The target is a CheW-like domain-containing protein from Nitrosomonadales. Its site combines largely nonpolar strand residues, one face of a helix and several loops, which a 73-residue minibinder meets with two helices and its own loops.

Target sequence: MTIGLPRRYGAPLAAAQEWIGFEVANIKFLVPHAQVNEISEMPPVFRLPNTGRWLFGLVNLHGNLVPVFDLASLIGGACNTKSKTMLLVLGRGDAIAAIVVNGIPNRKRFGASNRTSLPAFPESIRDYISNAYAEEEQVWLELDHVRFFEMMAHRISG

Starting binder: MIVELEFERRDTYIKIIYDPDTDERETIYRGPDNYLAIELEELIRELFKTSSKPEEGVEEIREVIDAALASYQ

The two are predicted to dock like this:
Amino acid sequence: MTIGLPRRYGAPLAAAQEWIGFEVANIKFLVPHAQVNEISEMPPVFRLPNTGRWLFGLVNLHGNLVPVFDLASLIGGACNTKSKTMLLVLGRGDAIAAIVVNGIPNRKRFGASNRTSLPAFPESIRDYISNAYAEEEQVWLELDHVRFFEMMAHRISG
Amino acid sequence: MIVELEFERRDTYIKIIYDPDTDERETIYRGPDNYLAIELEELIRELFKTSSKPEEGVEEIREVIDAALASYQ
């Protein structure tokens, strides 16, 4: 008597995704690799009047002005200090902005097996964090950079 | 009195027209500057709501933009 092999069953395997990992105020963040436009040393920064600390300033990148947001100011941490400040430019098409980050961003590859529960993190960034991923003893927070930029661009001083 | 802020560089054009008497505004932009255009419009409106000298604030913004644009060769 031959019993047919059961069909191999399992939920579809989630493919690992390519991320760019970076640090701001001792918190580790991820954005999709495909959303990274440019990573560079900090260029000259031009600060707008009557803006809060959340807006680091404007930079001229290749002839275009790009707003640079200071995520650390929302976290409430001192700026950083031990790591070199870098510019992380994100977005595509007509929606490009940048974040001040600490140290050189690097590539990370995470999939469903790396997902973990959200740790404690500052309430001020709650609306911009969607998931958490773990590698070894480090936890990385997925940043919704589109929502972050939209909220910062509409932010009124204070 | 109508307030205008306008600049153009390489791939970018932004023009913001604001009427502080009616709170009406028109913002035109082209290129990769959606966030910048939004931010400048909100900043100008906030200046007219909170500053005692909002026109000076607009001129300061213009000076910053001019300096930033001039920094590129």

Nothing here is measured: the structures are computed, and every effect on binding reflects a prediction model's assessment of the interface. Each round mutates the best binder so far, called the parent.

## Round 1

What does Arg9→Gly do in a binder loop?

It is predicted to strengthen binding greatly, and the variant becomes the parent. Glycine gives up most of arginine's contact with target Gly63, but the backbone of binder Arg10 gains hydrogen bonds to target Gly63 and Asn64. Glycine's flexibility probably lets the loop settle there.

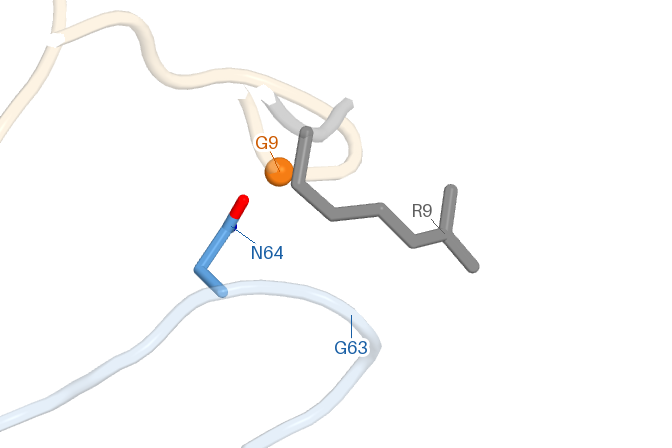
Arg9→Gly near target Gly63 and Asn64, with the old side chain gray, the new residue orange and the target blue. These views use one predicted model apiece and draw its polar contacts as dashes; the text follows the consensus of the predictions, so the two can differ.

## Round 2

How does Glu42→Asn fare in the binder's first helix?

Computed binding stays about level, so the parent remains. The side chain trades target His154 for Ile156, apparently an even exchange.

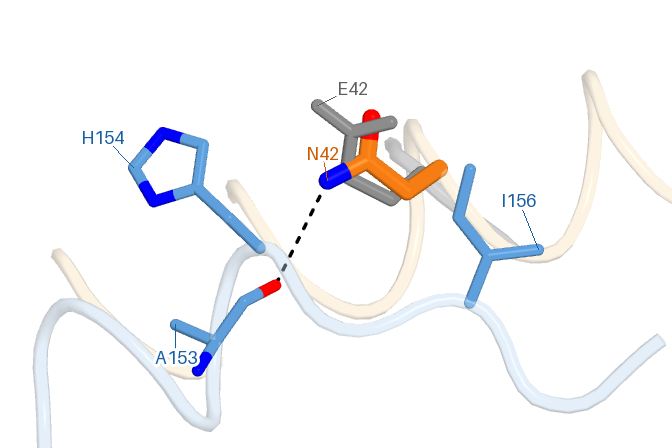
Glu42→Asn beside target Ala153, His154 and Ile156.

## Round 3

What follows from Leu36→Gln in the same helix?

The modelled interaction gets much weaker. Leucine nestles against target Leu58, Leu65 and Pro67, whereas glutamine finds no lasting partner, and binder Arg10 loses its backbone hydrogen bonds. A polar amide seems poorly suited to this oily patch.

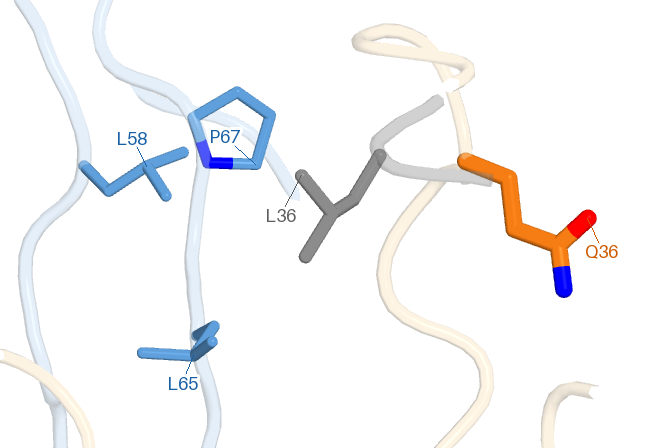
Leu36→Gln with target Leu58, Leu65 and Pro67.

## Round 4

Does the loop mutation Arg10→His matter?

Predicted binding hardly moves, and arginine stays. Histidine keeps the same hydrogen bonds to target Gly63 and Asn64. These use the binder's backbone, which may explain the tolerance.

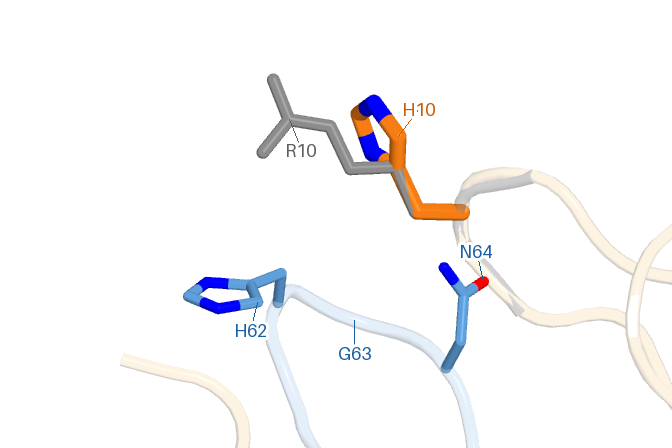
Arg10→His near target His62, Gly63 and Asn64.

## Round 5

What happens with Glu39→Ile in the first helix?

The variant is predicted to bind more tightly and becomes the parent. Isoleucine keeps glutamate's contacts with target Leu55 and Ala153 and adds Pro67 and Phe69, while binder Leu43 reaches target Ile156. These nonpolar surroundings probably accommodate a hydrocarbon more readily than a charge.

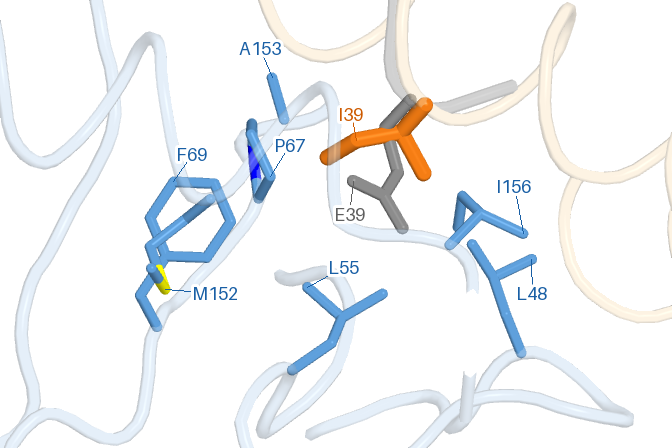
Glu39→Ile among target Leu55, Pro67, Phe69 and Ala153.

## Round 6

How does Leu36→Tyr + Leu43→Gln + Val64→Ala + Ile65→Val, spanning both helices, compare?

Computed binding goes down sharply. Binder position 36 loses target Leu58, and position 43 keeps only target Thr51. The shortened side chains at 64 and 65 merely graze their former target partners, Phe46, Leu48 and Leu65. Thinner nonpolar packing is a likely cause, though no mutation is isolated.

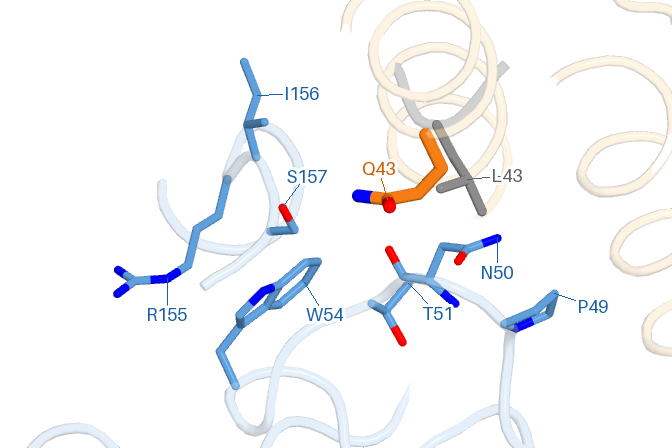
Leu43→Gln near target Asn50, Thr51 and Ile156.

## Round 7

What is the effect of Leu69→Ala in the second helix?

It is predicted to weaken binding. The backbone hydrogen bond to target Asn60 survives, but binder positions 69 and 65 both lose target Leu65. Binder Phe7 now touches that leucine, apparently without making up for the missing bulk.

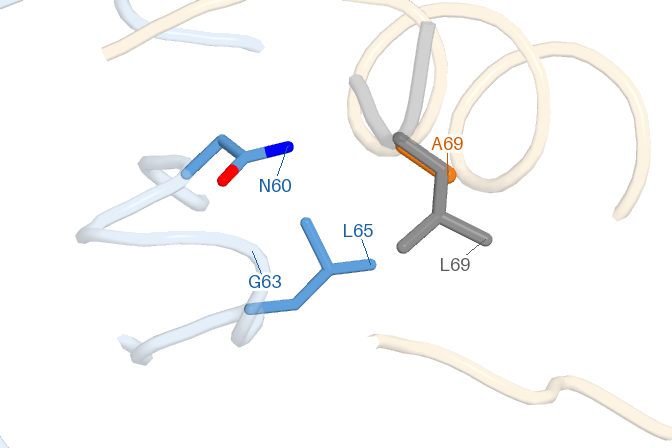
Leu69→Ala with target Asn60, Gly63 and Leu65.

## Round 8

What comes of Asn34→Lys at the start of the first helix?

The modelled interaction is essentially unchanged, and the parent stays. Lysine keeps the backbone hydrogen bond to target Asp94 and adds a salt bridge to target Glu150. Lost contacts, including binder Arg10's bond to target Asn64, may offset that gain.

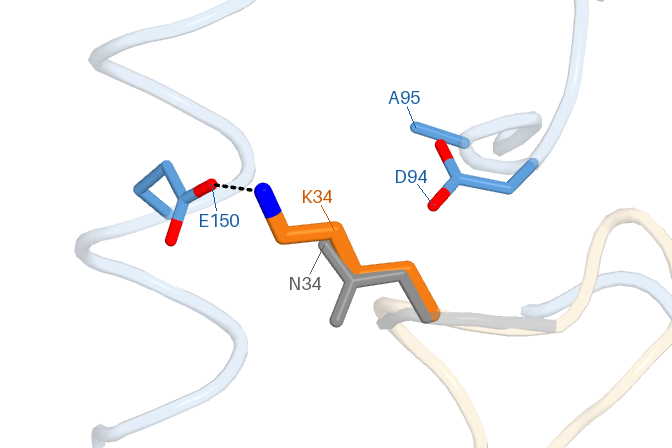
Asn34→Lys beside target Asp94, Ala95 and Glu150.

## Round 9

How does Glu42→Asn fare now that the parent carries Ile39?

Computed binding again holds about steady, and the mutation is not kept. Glutamate rests against target Ile156 in this parent, while asparagine only brushes it, suggesting that this contact contributes little.

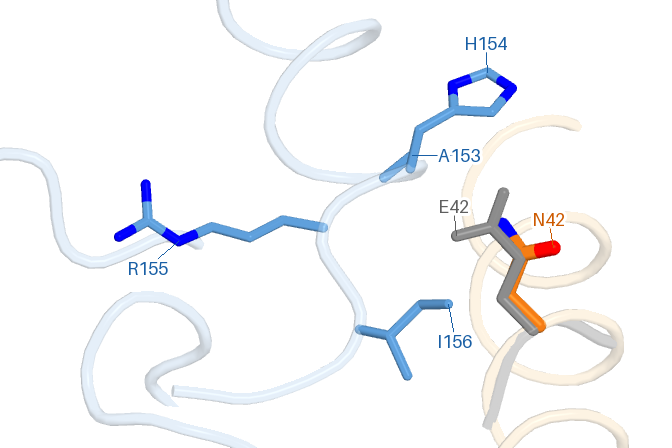
Glu42→Asn near target Ala153, His154, Arg155 and Ile156.

## Round 10

What does Gly31→Ala + Ile38→Met + Glu42→Leu + Leu43→Val do in and before the first helix?

The variant is predicted to bind more weakly. Alanine meets target Asp94, methionine preserves isoleucine's contacts, and position 42 shifts to target His154. Valine largely loses leucine's hold on target Leu48, Asn50, Thr51 and Ile156. Its shorter reach is one plausible cause, as is binder Asp33's lost backbone bond to target Asp94.

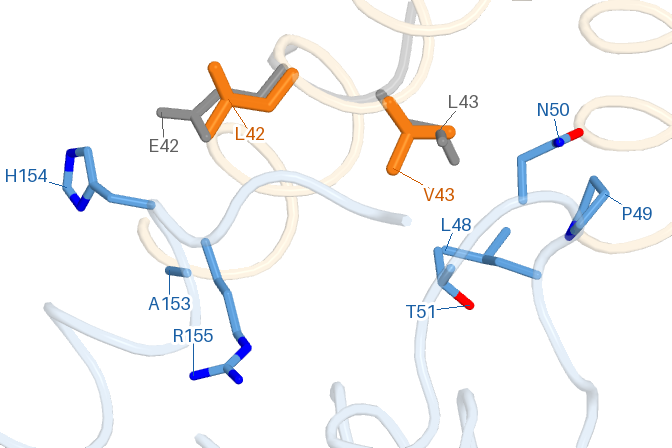
Leu43→Val + Glu42→Leu with target Leu48, Asn50, Thr51 and His154.

## Round 11

Where does Tyr35→Arg + Ile39→Val + Glu46→Pro + Ala68→Asp leave the binder?

It is far less likely to bind, by the model. No reliable arrangement emerges, so the new contacts are unknown. Charges replace residues that face target Phe149 and Phe46, and proline may disrupt the first helix; any of these could contribute.

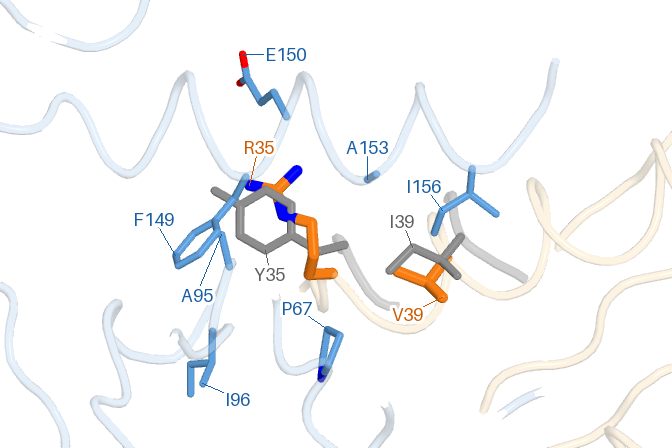
Tyr35→Arg + Ile39→Val with target Pro67, Ile96, Phe149 and Ala153.

## Round 12

What about Asp33→Glu + Asn34→Tyr + Glu42→Val + Glu60→Arg?

By the model, binding becomes much less likely. In the parent, these positions touch target Asp94, Ala95, Ile156 and Pro49. The variant cannot be placed with confidence, so contacts cannot explain the drop.

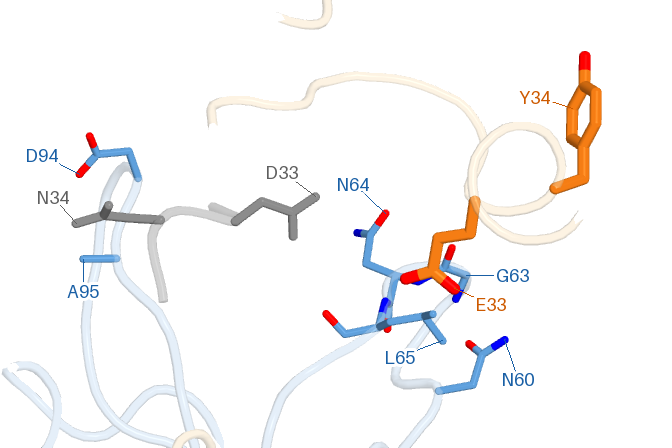
Asn34→Tyr + Asp33→Glu, overlaid on the parent's pose, near target Asn64, Leu65, Asp94 and Ala95.

## Round 13

Does Thr12→Ser, in a binder loop, make a difference?

Predicted binding is much the same, so threonine stays. Serine loses some packing against target Asn64 but retains the hydrogen bond, suggesting that the hydroxyl matters more than the methyl group.

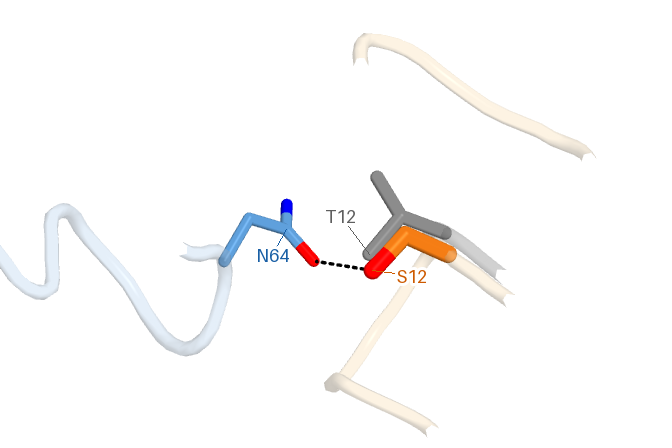
Thr12→Ser beside target Asn64.

## Round 14

How does the design respond to Ala68→Lys in the second helix?

Computed binding falls steeply. Alanine fits against target Phe46 and Leu65, with a backbone hydrogen bond to target Asn60. Lysine retains only Phe46, and binder Arg10 loses its backbone bonds. The long, charged side chain probably crowds a close fit.

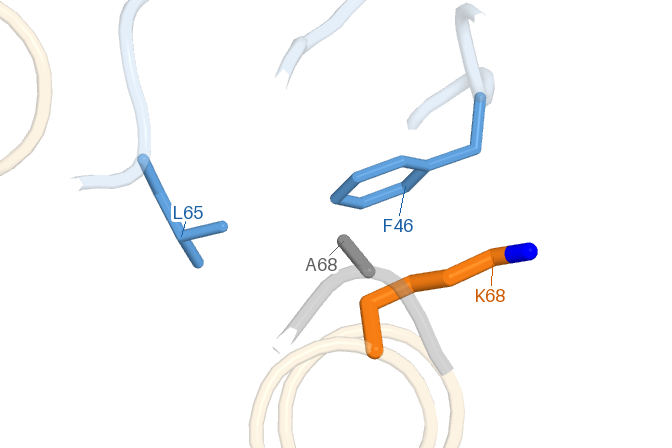
Ala68→Lys with target Phe46 and Leu65.

## Round 15

What results from Arg10→Lys + Asp11→Asn + Tyr35→Glu + Ile38→Lys?

The modelled interaction gets weaker. Binder positions 10, 11 and 38 keep their contacts. Tyrosine, however, spans target Ala95, Ile96, Ala97, Phe149, Glu150 and Ala153, while glutamate reaches only Phe149. Losing the broad ring is the likeliest explanation, though it is not tested alone.

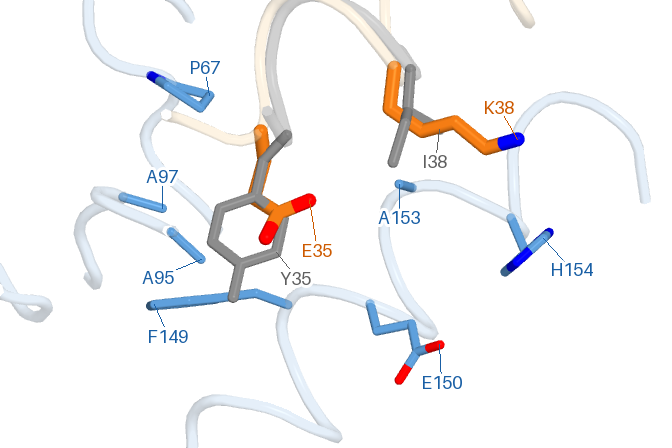
Tyr35→Glu + Ile38→Lys near target Ala95, Phe149, Glu150 and His154.

## Round 16

How does Gly31→Lys + Asp33→His + Tyr35→Trp + Ile38→Leu turn out?

It is predicted to weaken binding greatly. Binder loop position 33 leaves target Asp94 for Asn64, Leu65 and Val66. Tryptophan misses target Ile96, Ala97 and Ala153, and leucine misses target His154. The loop and helix seem to sit differently, with no single mutation clearly responsible.

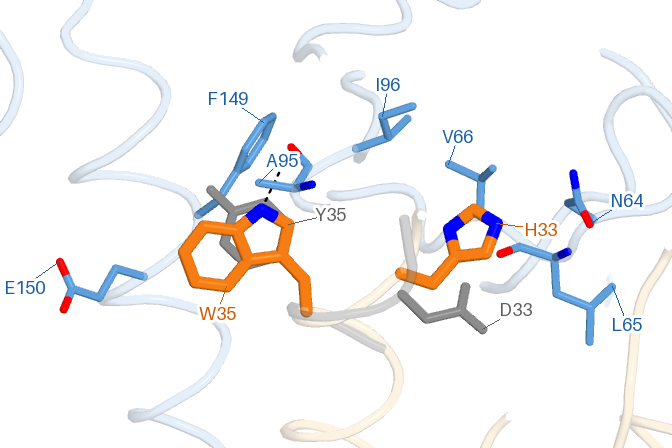
Tyr35→Trp + Asp33→His among target Asn64, Leu65, Ala95 and Phe149.

## Round 17

What does Thr12→Leu + Val64→Asp + Leu69→Val + Ser71→Lys bring, mostly along the second helix?

The variant is predicted to bind far more weakly. Aspartate loses valine's contacts with target Phe46 and Leu48, and lysine also leaves Phe46. Binder positions 12 and 69 lose hydrogen bonds to target Asn64 and Asn60, respectively. A charge facing nonpolar residues may compound those losses.

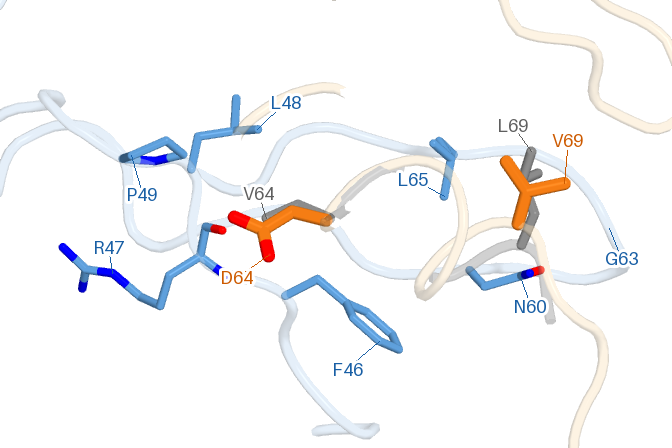
Val64→Asp + Leu69→Val with target Phe46, Leu48, Asn60 and Leu65.

## Round 18

What happens with Arg10→Lys + Asp33→Ala + Asn34→Lys + Glu42→Asn?

Computed binding goes up, and this variant becomes the parent. The mutated positions keep their contacts, Lys34 adds a salt bridge to target Glu150, and binder Thr12 gains a backbone bond to target Asn64. Neither Asn34→Lys nor Glu42→Asn helps alone. Removing negative charge near target Asp94 may contribute, but the credit belongs to the combination.

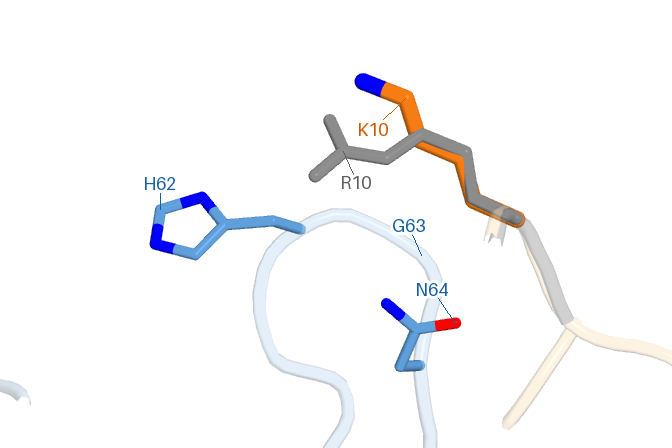
Arg10→Lys beside target His62, Gly63 and Asn64.

## Round 19

What does Ile38→Arg do in the first helix?

The modelled interaction stays about as strong, and isoleucine remains. Both residues lie against target Ala153 and His154, with arginine's hydrocarbon stem perhaps standing in for isoleucine.

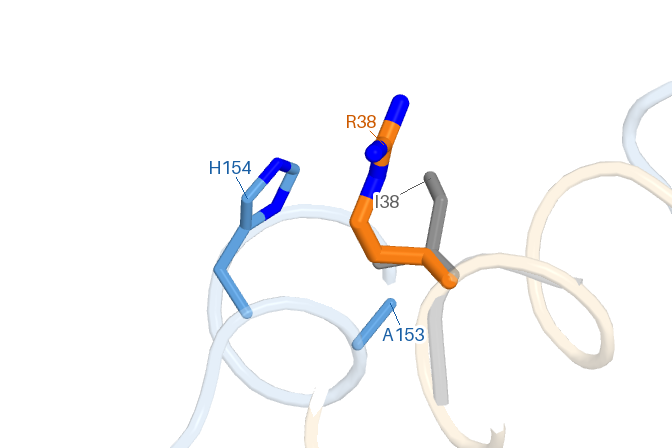
Ile38→Arg with target Ala153 and His154.

## The overall best design

The round 18 variant ranks highest and is predicted to bind far more tightly than the start. It carries Arg9→Gly + Arg10→Lys + Asp33→Ala + Asn34→Lys + Glu39→Ile + Glu42→Asn, and its interface is modelled with confidence.

Final binder: MIVELEFEGKDTYIKIIYDPDTDERETIYRGPAKYLAIILENLIRELFKTSSKPEEGVEEIREVIDAALASYQ

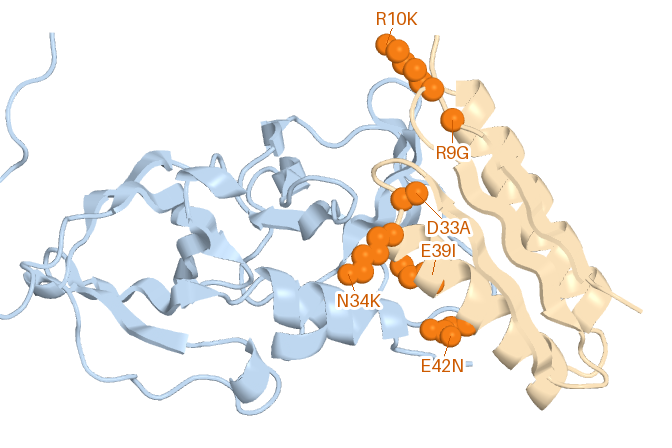
The final complex, with the target pale blue, the binder pale orange and side chains that differ from the start as orange spheres.

## What the target wants

The predictions favor a nonpolar core. Single mutations support binder Leu36 against target Leu58 and Leu65, binder Ile39 against target Leu55, Pro67 and Phe69, and a small Ala68 beside a bulkier Leu69 where the binder covers target Leu65. Combined mutations suggest, less firmly, keeping binder Tyr35 between the target's Ala95 loop and Phe149 helix, and binder Leu43 and Val64 over target Leu48.

Around this core, they favor glycine at binder position 9, with the following loop hydrogen-bonded to target Gly63 and Asn64, and backbone bonds from binder positions 33 and 34 to target Asp94. Binder positions 10, 38 and 42 tolerate some variety, position 12 accepts serine or threonine, and Lys10, Ala33, Lys34 and Asn42 are favored as a set. The predictions disfavor adding charged or polar groups to the core, shortening its nonpolar side chains, or placing a long side chain such as lysine at binder position 68.